# A nanobody against a phytoene/squalene synthase family protein

The nanobody covers a largely helical surface on a phytoene/squalene synthase family protein from Hyphomicrobiales. Alanines, threonines and branched hydrophobic residues make up much of this patch, alongside a few acidic side chains.

Target sequence: MTHSSEALDPYIRQIRDADGDAERAAVLLTAPVFTLMRWRDVFTQHCRRAVFDEGVIYLDTLAHTLGQVRHRGNLAGTMGMASATTTLLGIIDRAGA

Starting nanobody: QLQLVESGGGLVQAGGSLRLSCTASGSVDLMGWFRQGPGKEREFVAYIVLMPGSTYYADSVKGRFTISRDNAKNTLYLQMNSLKSEDTAVYYCAAIAWRGGKMLLVWGKGTRVTVSS

A model of the two together, with the target as the first chain:
């Protein structure tokens, strides 16, 4: 059975319906962190179905970083998070337009 | 058409400060700064996700640069303090915006920053 809450979240709909890895990357970069972590398995599943390994790495890195950064809101300050973020931005940049 | 216009670049001595501005012609979901130094690849500097306003920085600028946004003016700022010669680059504003369920990535033309010793 399909979960009804999946149909309501706009970022889940957007990554489900994405036309490529650039759009998937844009969803991951623009979605609220709380939304990504609340629905982490759903976002990861869509990335895996699309063979978007960079997206899976981003989500894993984000989850790991949040477990380490308890009092800071700045996620790009860790080496892993900066690298994962730069990778997604590069995918969007190379797609152009 | 979504357009980004940078300003604020110039010549500054090491240890000095500059403030860059980037005004977007329409709504955006993410804005950020990249830079390209002489003979180097373009690199990430900082970005802000407009909701909820989370900020992210490259390690090379953390503690020295501050990104911020004036939502009313649709303008992104980069306050650059304690400037070093390695900060010499053309600084580009970039934005991601969703339009009708499609992603747009837009780049500004860049503003030159030269840090002299």
């Amino acid at each position: 059975m399909t979960h009804s809450s999946e149909a309501l979240d706009p970022y889940i709909r957007q990554i489900r319906d994405a036309d490529g890895d650039a759009e998937r990357a844009a969803v991951l970069l623009t979605a609220p962190v709380f939304t990504l972590m609340r629905w982490r398995d759903v976002f990861t599943q869509h990335c895996r179905r699309a063979v978007f390994d960079e997206g899976v790495i981003y989500l894993d890195t984000l989850a790991h970083t949040l477990g380490q950064v308890r009092h800071r809101g700045n996620l790009a300050g860790t080496m892993g998070m900066a690298s994962a973020t730069t990778t997604l931005l590069g995918i969007i940049d190379r797609a152009g337009a | 058409q979504l357009q980004l216009v940078e300003s604020g670049g110039g010549l500054v001595q090491a240890g000095g400060s500059l403030r860059l501005s980037c005004t977007a012609s329409g709504s955006v979901d993410l804005m950020g700064w990249f830079r390209q130094g002489p003979g180097k690849e373009r690199e990430f500097v900082a970005y802000i996700v407009l909701m909820p306003g989370s900020t992210y920085y490259a390690d090379s600028v953390k503690g020295r640069f501050t990104i911020s946004r004036d939502n009313a003016k649709n303008t992104l700022y980069l306050q650059m303090n304690s400037l070093k010669s390695e900060d010499t680059a053309v600084y580009y504003c970039a934005a991601i915006a969703w339009r009708g369920g499609k992603m747009l990535l837009v780049w500004g033309k860049g503003t030159r920053v030269t840090v002299s010793s």

Every structure and outcome here is a model's prediction, with no experiment behind it. Numbering runs sequentially along each chain, without an antibody scheme.

At the start, binder Trp98 lies against target Gln14, Glu23, Ala26 and Val27 and hydrogen-bonds to Thr30. Binder Phe34, Phe44 and Tyr47 gather around target Leu89, while binder Met103 and Leu105 meet target Ile92. Each mutant is made from and compared with the current lead, the best design up to that point.

## Leucine 104 to serine

A small polar residue replaces binder Leu104, which has no lasting contact with the target. By the model, the mutant is about as likely to bind as the start, which remains the current lead. Serine finds no steady partner either, suggesting that this side chain contributes little to recognition.

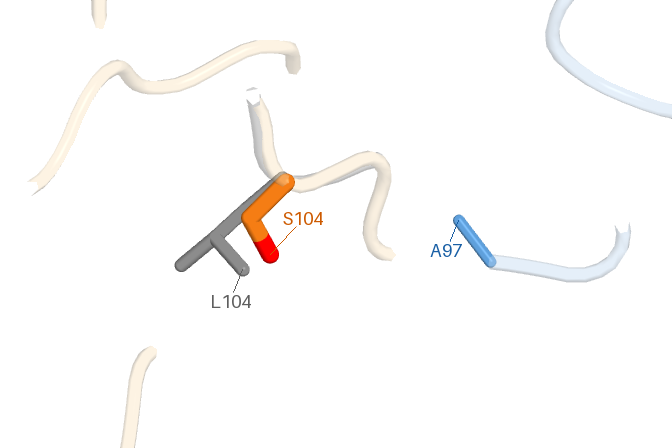
Leucine 104 to serine, with the old side chain in gray, the new one in orange and target Ala97 in blue. Here and below, any dashes link polar atoms that lie close in one sampled model; some don't hold up in repeat predictions, and the text doesn't count them.

## Leucine 30 to valine and tyrosine 47 to arginine

Binder Leu30 rests on target Leu29 and Thr30, and binder Tyr47 on target Thr85 and Leu89. With both replaced, the model finds binding less likely. It cannot place the mutant reliably. Shortening one hydrophobic side chain and trading a ring for a charge could each spoil nonpolar packing.

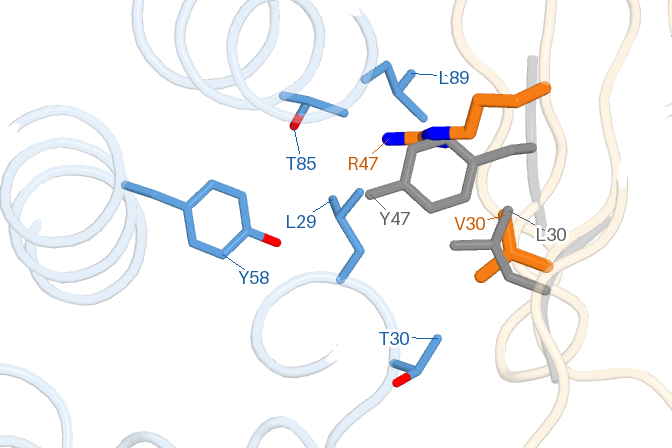
Leucine 30 to valine and tyrosine 47 to arginine, with target Leu29, Thr30, Tyr58, Thr85 and Leu89.

## Isoleucine 96 to glutamine and methionine 103 to leucine

Binder Ile96 only grazes target Ala26, Thr30 and Ile92, whereas binder Met103 nestles against target Ala22, Ala26 and Ile92. This mutant is less likely to bind, by the model. No dependable arrangement emerges. Glutamine may be too polar here, or branched leucine may fit less well than flexible methionine.

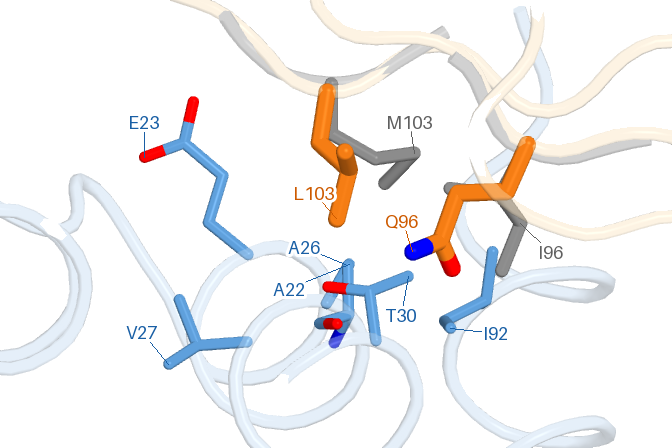
Isoleucine 96 to glutamine and methionine 103 to leucine, overlaid on the current lead's pose near target Ala22, Ala26, Thr30 and Ile92.

## Valine 49 to tyrosine and tryptophan 98 to arginine

Binder Val49 touches target Thr30, the residue to which binder Trp98 hydrogen-bonds. The predicted chance of binding falls. The mutant's position is uncertain, but tyrosine may crowd the threonine, and arginine lacks the broad ring that covers target Ala26 and Val27.

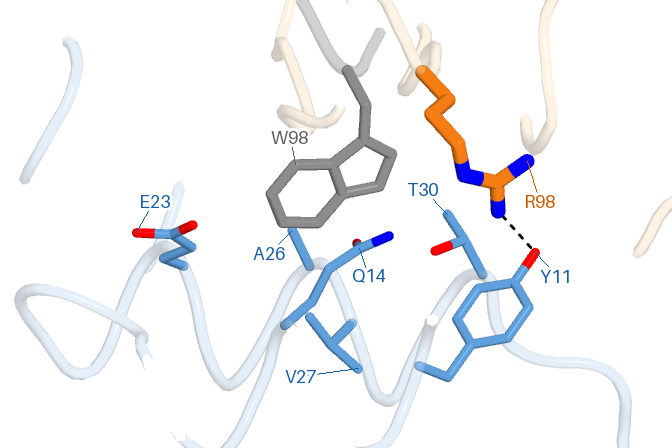
Tryptophan 98 to arginine, with target Gln14, Glu23, Ala26, Val27 and Thr30.

## Threonine 55 to isoleucine and tryptophan 98 to phenylalanine

Binder Thr55 has no regular partner on the target, while binder Trp98 reaches both target Gln14 and Thr30. The model rates this mutant less likely to bind, and the start stays in place. The complex is poorly defined. Phenylalanine's smaller ring cannot donate the hydrogen bond to Thr30, a plausible cost, though the edit at 55 may contribute.

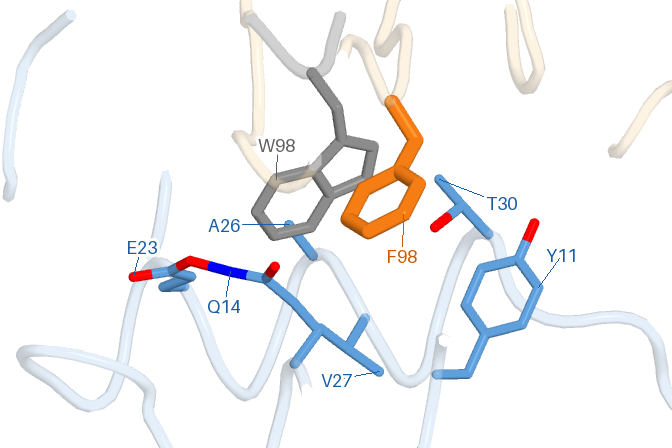
Tryptophan 98 to phenylalanine, beside target Gln14, Glu23, Ala26, Val27 and Thr30.

## Proline 52 to aspartate

Binder Pro52, which makes no persistent target contact, gives way to a short acidic residue. The mutant is far more likely to bind, by the model, and becomes the current lead.

Asp52 lies against target Pro32 and hydrogen-bonds to the backbone of target Val33, and binder Met51 now reaches Pro32 too. Where a loop runs into a helix, as here, backbone NH groups often lack partners, and a carboxylate suits them well. Removing proline may also let the binder loop settle closer.

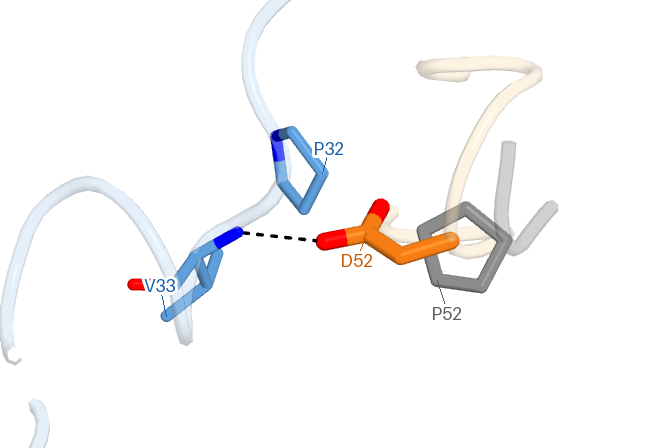
Proline 52 to aspartate, with target Pro32 and Val33.

## Methionine 51 to asparagine and lysine 102 to arginine

In the current lead, binder Met51 covers target Pro32 and binder Lys102 forms a salt bridge with target Asp19. Editing both makes binding less likely in the model. Asn51 keeps the proline contact and hydrogen-bonds to target Tyr11, while Arg102 pairs with target Glu23 instead. These polar contacts may not repay the loss of methionine's nonpolar surface, although neither edit is tested alone.

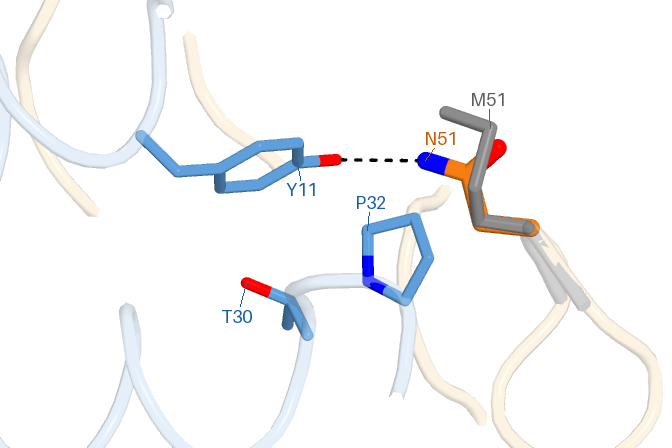
Methionine 51 to asparagine, near target Tyr11, Thr30 and Pro32.

## Tyrosine 56 to glutamine and leucine 105 to tyrosine

Binder Tyr56 leans on target Met81, and binder Leu105 on target Ile92. The model judges the mutant more likely to bind, so both edits carry forward. Gln56 still meets Met81, and Tyr105 extends across target Ile92 and Asp93. A side chain with a nonpolar body and polar tip may suit that mixed surface, but the gain belongs to the pair.

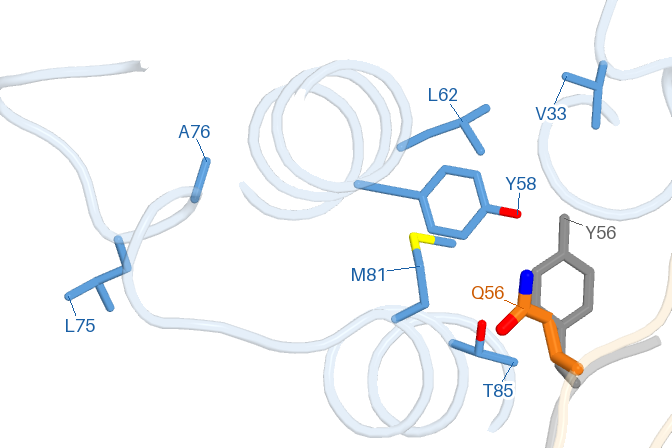
Tyrosine 56 to glutamine, among target residues including Tyr58, Met81 and Thr85.

## Glutamine 56 to tyrosine and lysine 102 to arginine

Binder Gln56, against target Met81, reverts to tyrosine, and arginine replaces binder Lys102, the partner of target Asp19. Binding is predicted to be less likely, and neither edit is kept. Tyr56 still touches Met81, but Arg102 holds no steady contact. The lost salt bridge or the bulkier ring could be responsible.

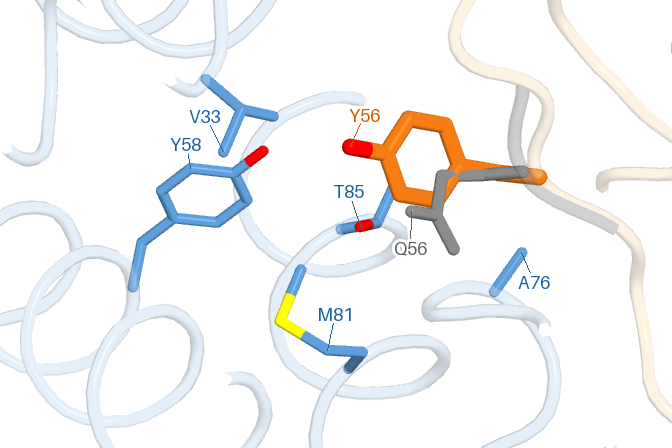
Glutamine 56 to tyrosine, with target Val33, Tyr58, Ala76, Met81 and Thr85.

## Lysine 102 to arginine and tyrosine 105 to arginine

Binder Lys102 pairs with target Asp19, and binder Tyr105 spans target Ile92 and Asp93. With arginine at both positions, the mutant is more likely to bind, by the model, and takes over as the current lead.

The salt bridge disappears and Arg105 touches only Ile92, so the contacts do not explain the gain. Positive charge near target Asp93 might help, although no salt bridge from Arg105 is seen.

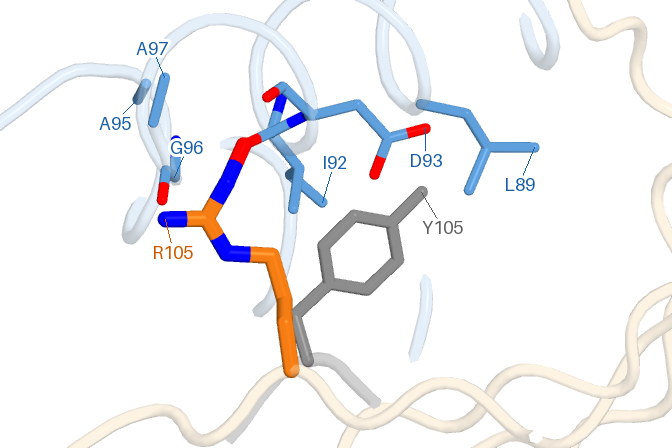
Tyrosine 105 to arginine, near target Leu89, Ile92 and Asp93.

## Methionine 103 to tryptophan and arginine 105 to tryptophan

Binder Met103 sits on target Ala22, Ala26 and Ile92, sharing the last with binder Arg105. The model finds this mutant far less likely to bind.

Trp105 meets target Ile92, Ala95 and Gly96. Trp103 spreads over target Gln14, Glu23, Ala26, Val27 and Thr30, while binder Trp98 loses Ala26, Val27 and its hydrogen bond to Thr30. The ring at 103 appears to displace Trp98, showing how new contacts can come at a neighbor's expense.

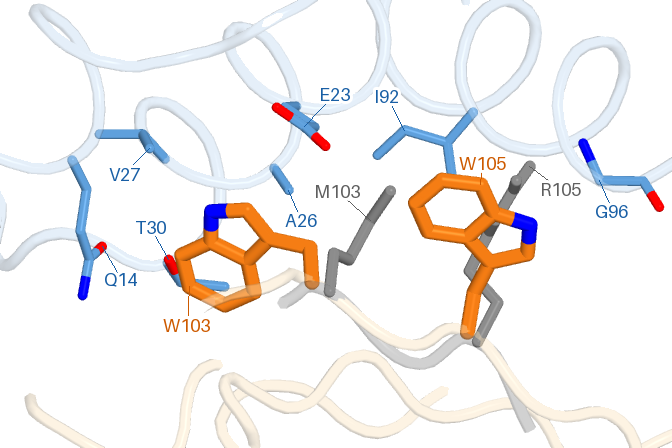
Methionine 103 to tryptophan and arginine 105 to tryptophan, with target Gln14, Ala26, Val27, Thr30, Ile92 and Gly96.

## Aspartate 52 to isoleucine and tryptophan 98 to tyrosine

Binder Asp52 hydrogen-bonds to the backbone of target Val33, and binder Trp98 to target Thr30. Replacing both sharply lowers the modelled likelihood of binding. No trustworthy placement results. Isoleucine's side chain cannot accept a hydrogen bond, and tyrosine carries its donor in a different place from tryptophan, so both attachments may suffer.

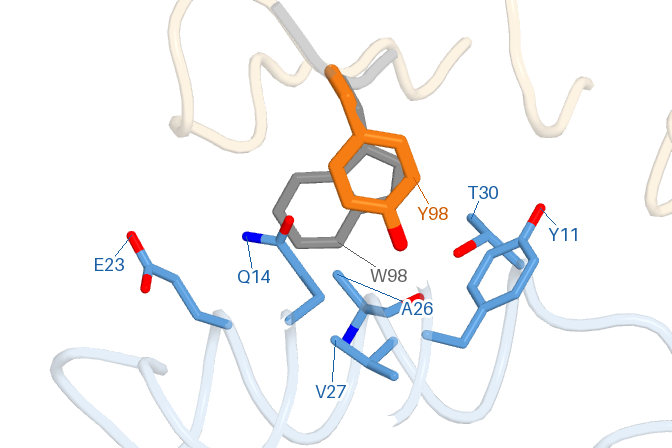
Tryptophan 98 to tyrosine, superimposed on the current lead's pose beside target Gln14, Ala26, Val27 and Thr30.

## Methionine 51 to glycine and arginine 105 to tyrosine

Binder Met51 contacts target Pro32, and binder Arg105 contacts target Ile92. By the model, the mutant is less likely to bind. Tyr105 again reaches target Ile92 and Asp93, but Gly51 has no stable contact. Lost packing and a looser loop are possible causes, as is the missing charge at 105.

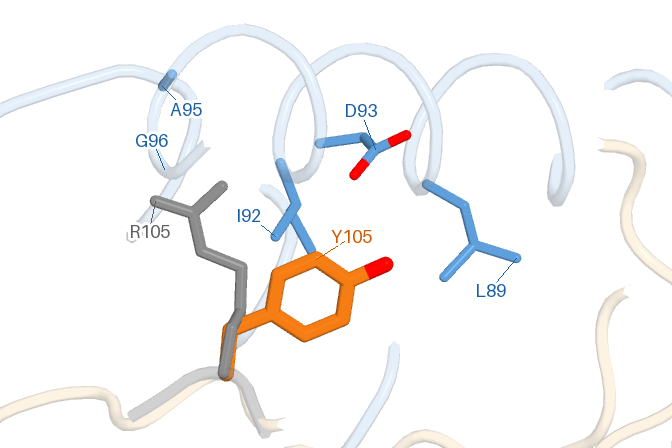
Arginine 105 to tyrosine, with target Leu89, Ile92 and Asp93.

## Aspartate 52 to isoleucine and arginine 105 to glutamine

These edits remove the charges of binder Asp52, at target Pro32 and Val33, and binder Arg105, at target Ile92. Binding becomes far less likely, according to the model. It settles on no convincing complex, perhaps because isoleucine leaves the Val33 backbone without its partner.

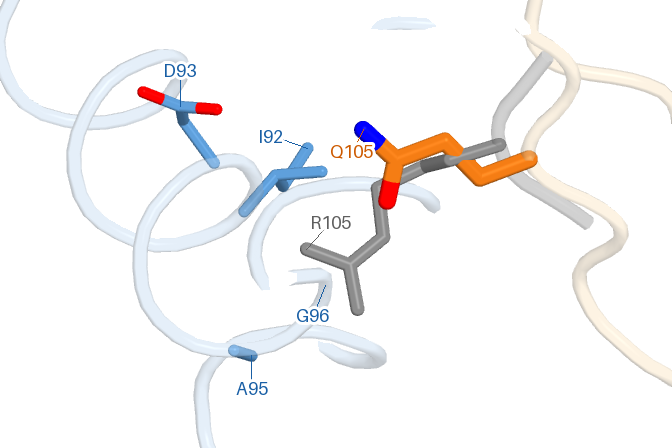
Arginine 105 to glutamine, beside target Ile92, Asp93, Ala95 and Gly96.

## Methionine 51 to leucine and arginine 105 to methionine

Nonpolar residues replace binder Met51, on target Pro32, and binder Arg105, on target Ile92. The result is less likely to bind, by the model. Both contacts survive and Leu51 adds target Tyr11, so lost partners cannot explain the decline. Side-chain shape at 51 or charge at 105 may matter.

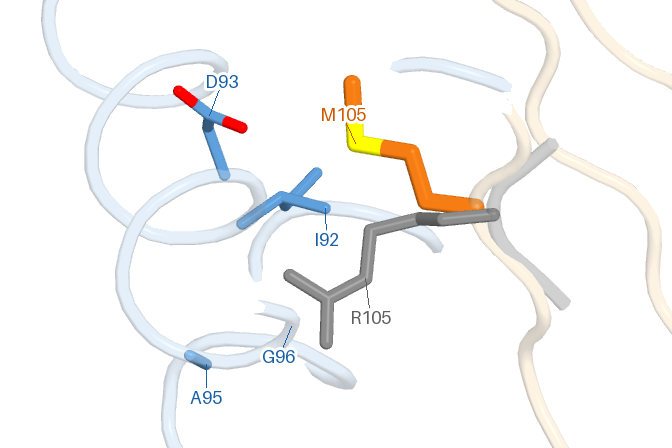
Arginine 105 to methionine, near target Ile92, Asp93, Ala95 and Gly96.

## Arginine 105 to glutamine

Only binder Arg105, resting on target Ile92, changes here. The model rates the mutant far less likely to bind, and the current lead stands.

Gln105 still touches Ile92, leaving the drop unexplained by contacts. Possibly glutamine offers neither arginine's charge nor the nonpolar surface of the other residues tried here. Because this mutant can still be placed, the uncertain complex seen when isoleucine 52 accompanies it points to an anchoring role for binder Asp52.

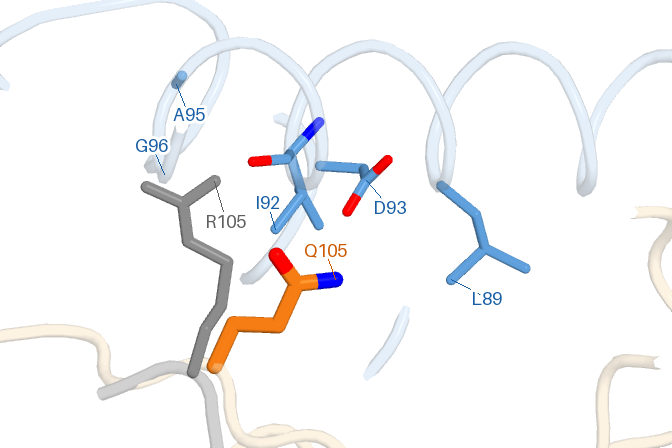
Arginine 105 to glutamine, with target Leu89, Ile92, Asp93, Ala95 and Gly96.

## The final design and what the target wants

The best design overall combines proline 52 to aspartate, tyrosine 56 to glutamine, lysine 102 to arginine and leucine 105 to arginine. By the model, it is far more likely to bind than the start, and its interface is predicted with confidence.

Final nanobody: QLQLVESGGGLVQAGGSLRLSCTASGSVDLMGWFRQGPGKEREFVAYIVLMDGSTQYADSVKGRFTISRDNAKNTLYLQMNSLKSEDTAVYYCAAIAWRGGRMLRVWGKGTRVTVSS

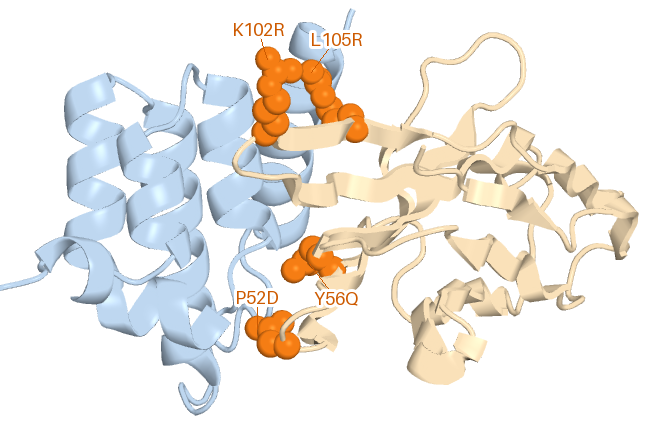
The whole final complex, with the target in pale blue, the binder in pale orange and side chains that differ from the start as orange spheres.

The predictions favor a largely nonpolar interface secured by well-placed hydrogen bonds. Binder Trp98 covers target Gln14, Ala26 and Val27 and bonds to Thr30, with binder Ile96 and flexible Met103 filling in alongside. The aromatic binder residues Phe34, Phe44 and Tyr47 surround target Leu89, and Tyr47 also hydrogen-bonds to target Tyr58. Support for these positions comes from modelled contacts and paired edits, and the two phenylalanines are never varied.

The clearest predicted preferences, each backed by a single edit, are aspartate at binder position 52, facing the target's Val33 backbone, and arginine over glutamine at 105, against target Ile92. Methionine at 51, on target Pro32, and glutamine at 56, on target Met81, are favored less certainly. Binder Arg102 has no demonstrated benefit of its own, and position 104 tolerates serine.

The predictions argue against combinations that remove the hydrogen-bond acceptor at binder position 52, replace the tryptophan at 98, put a charge at 47 or crowd Trp98 with a large ring at 103. They favor side chains that suit their own part of the target while leaving their neighbors' contacts intact.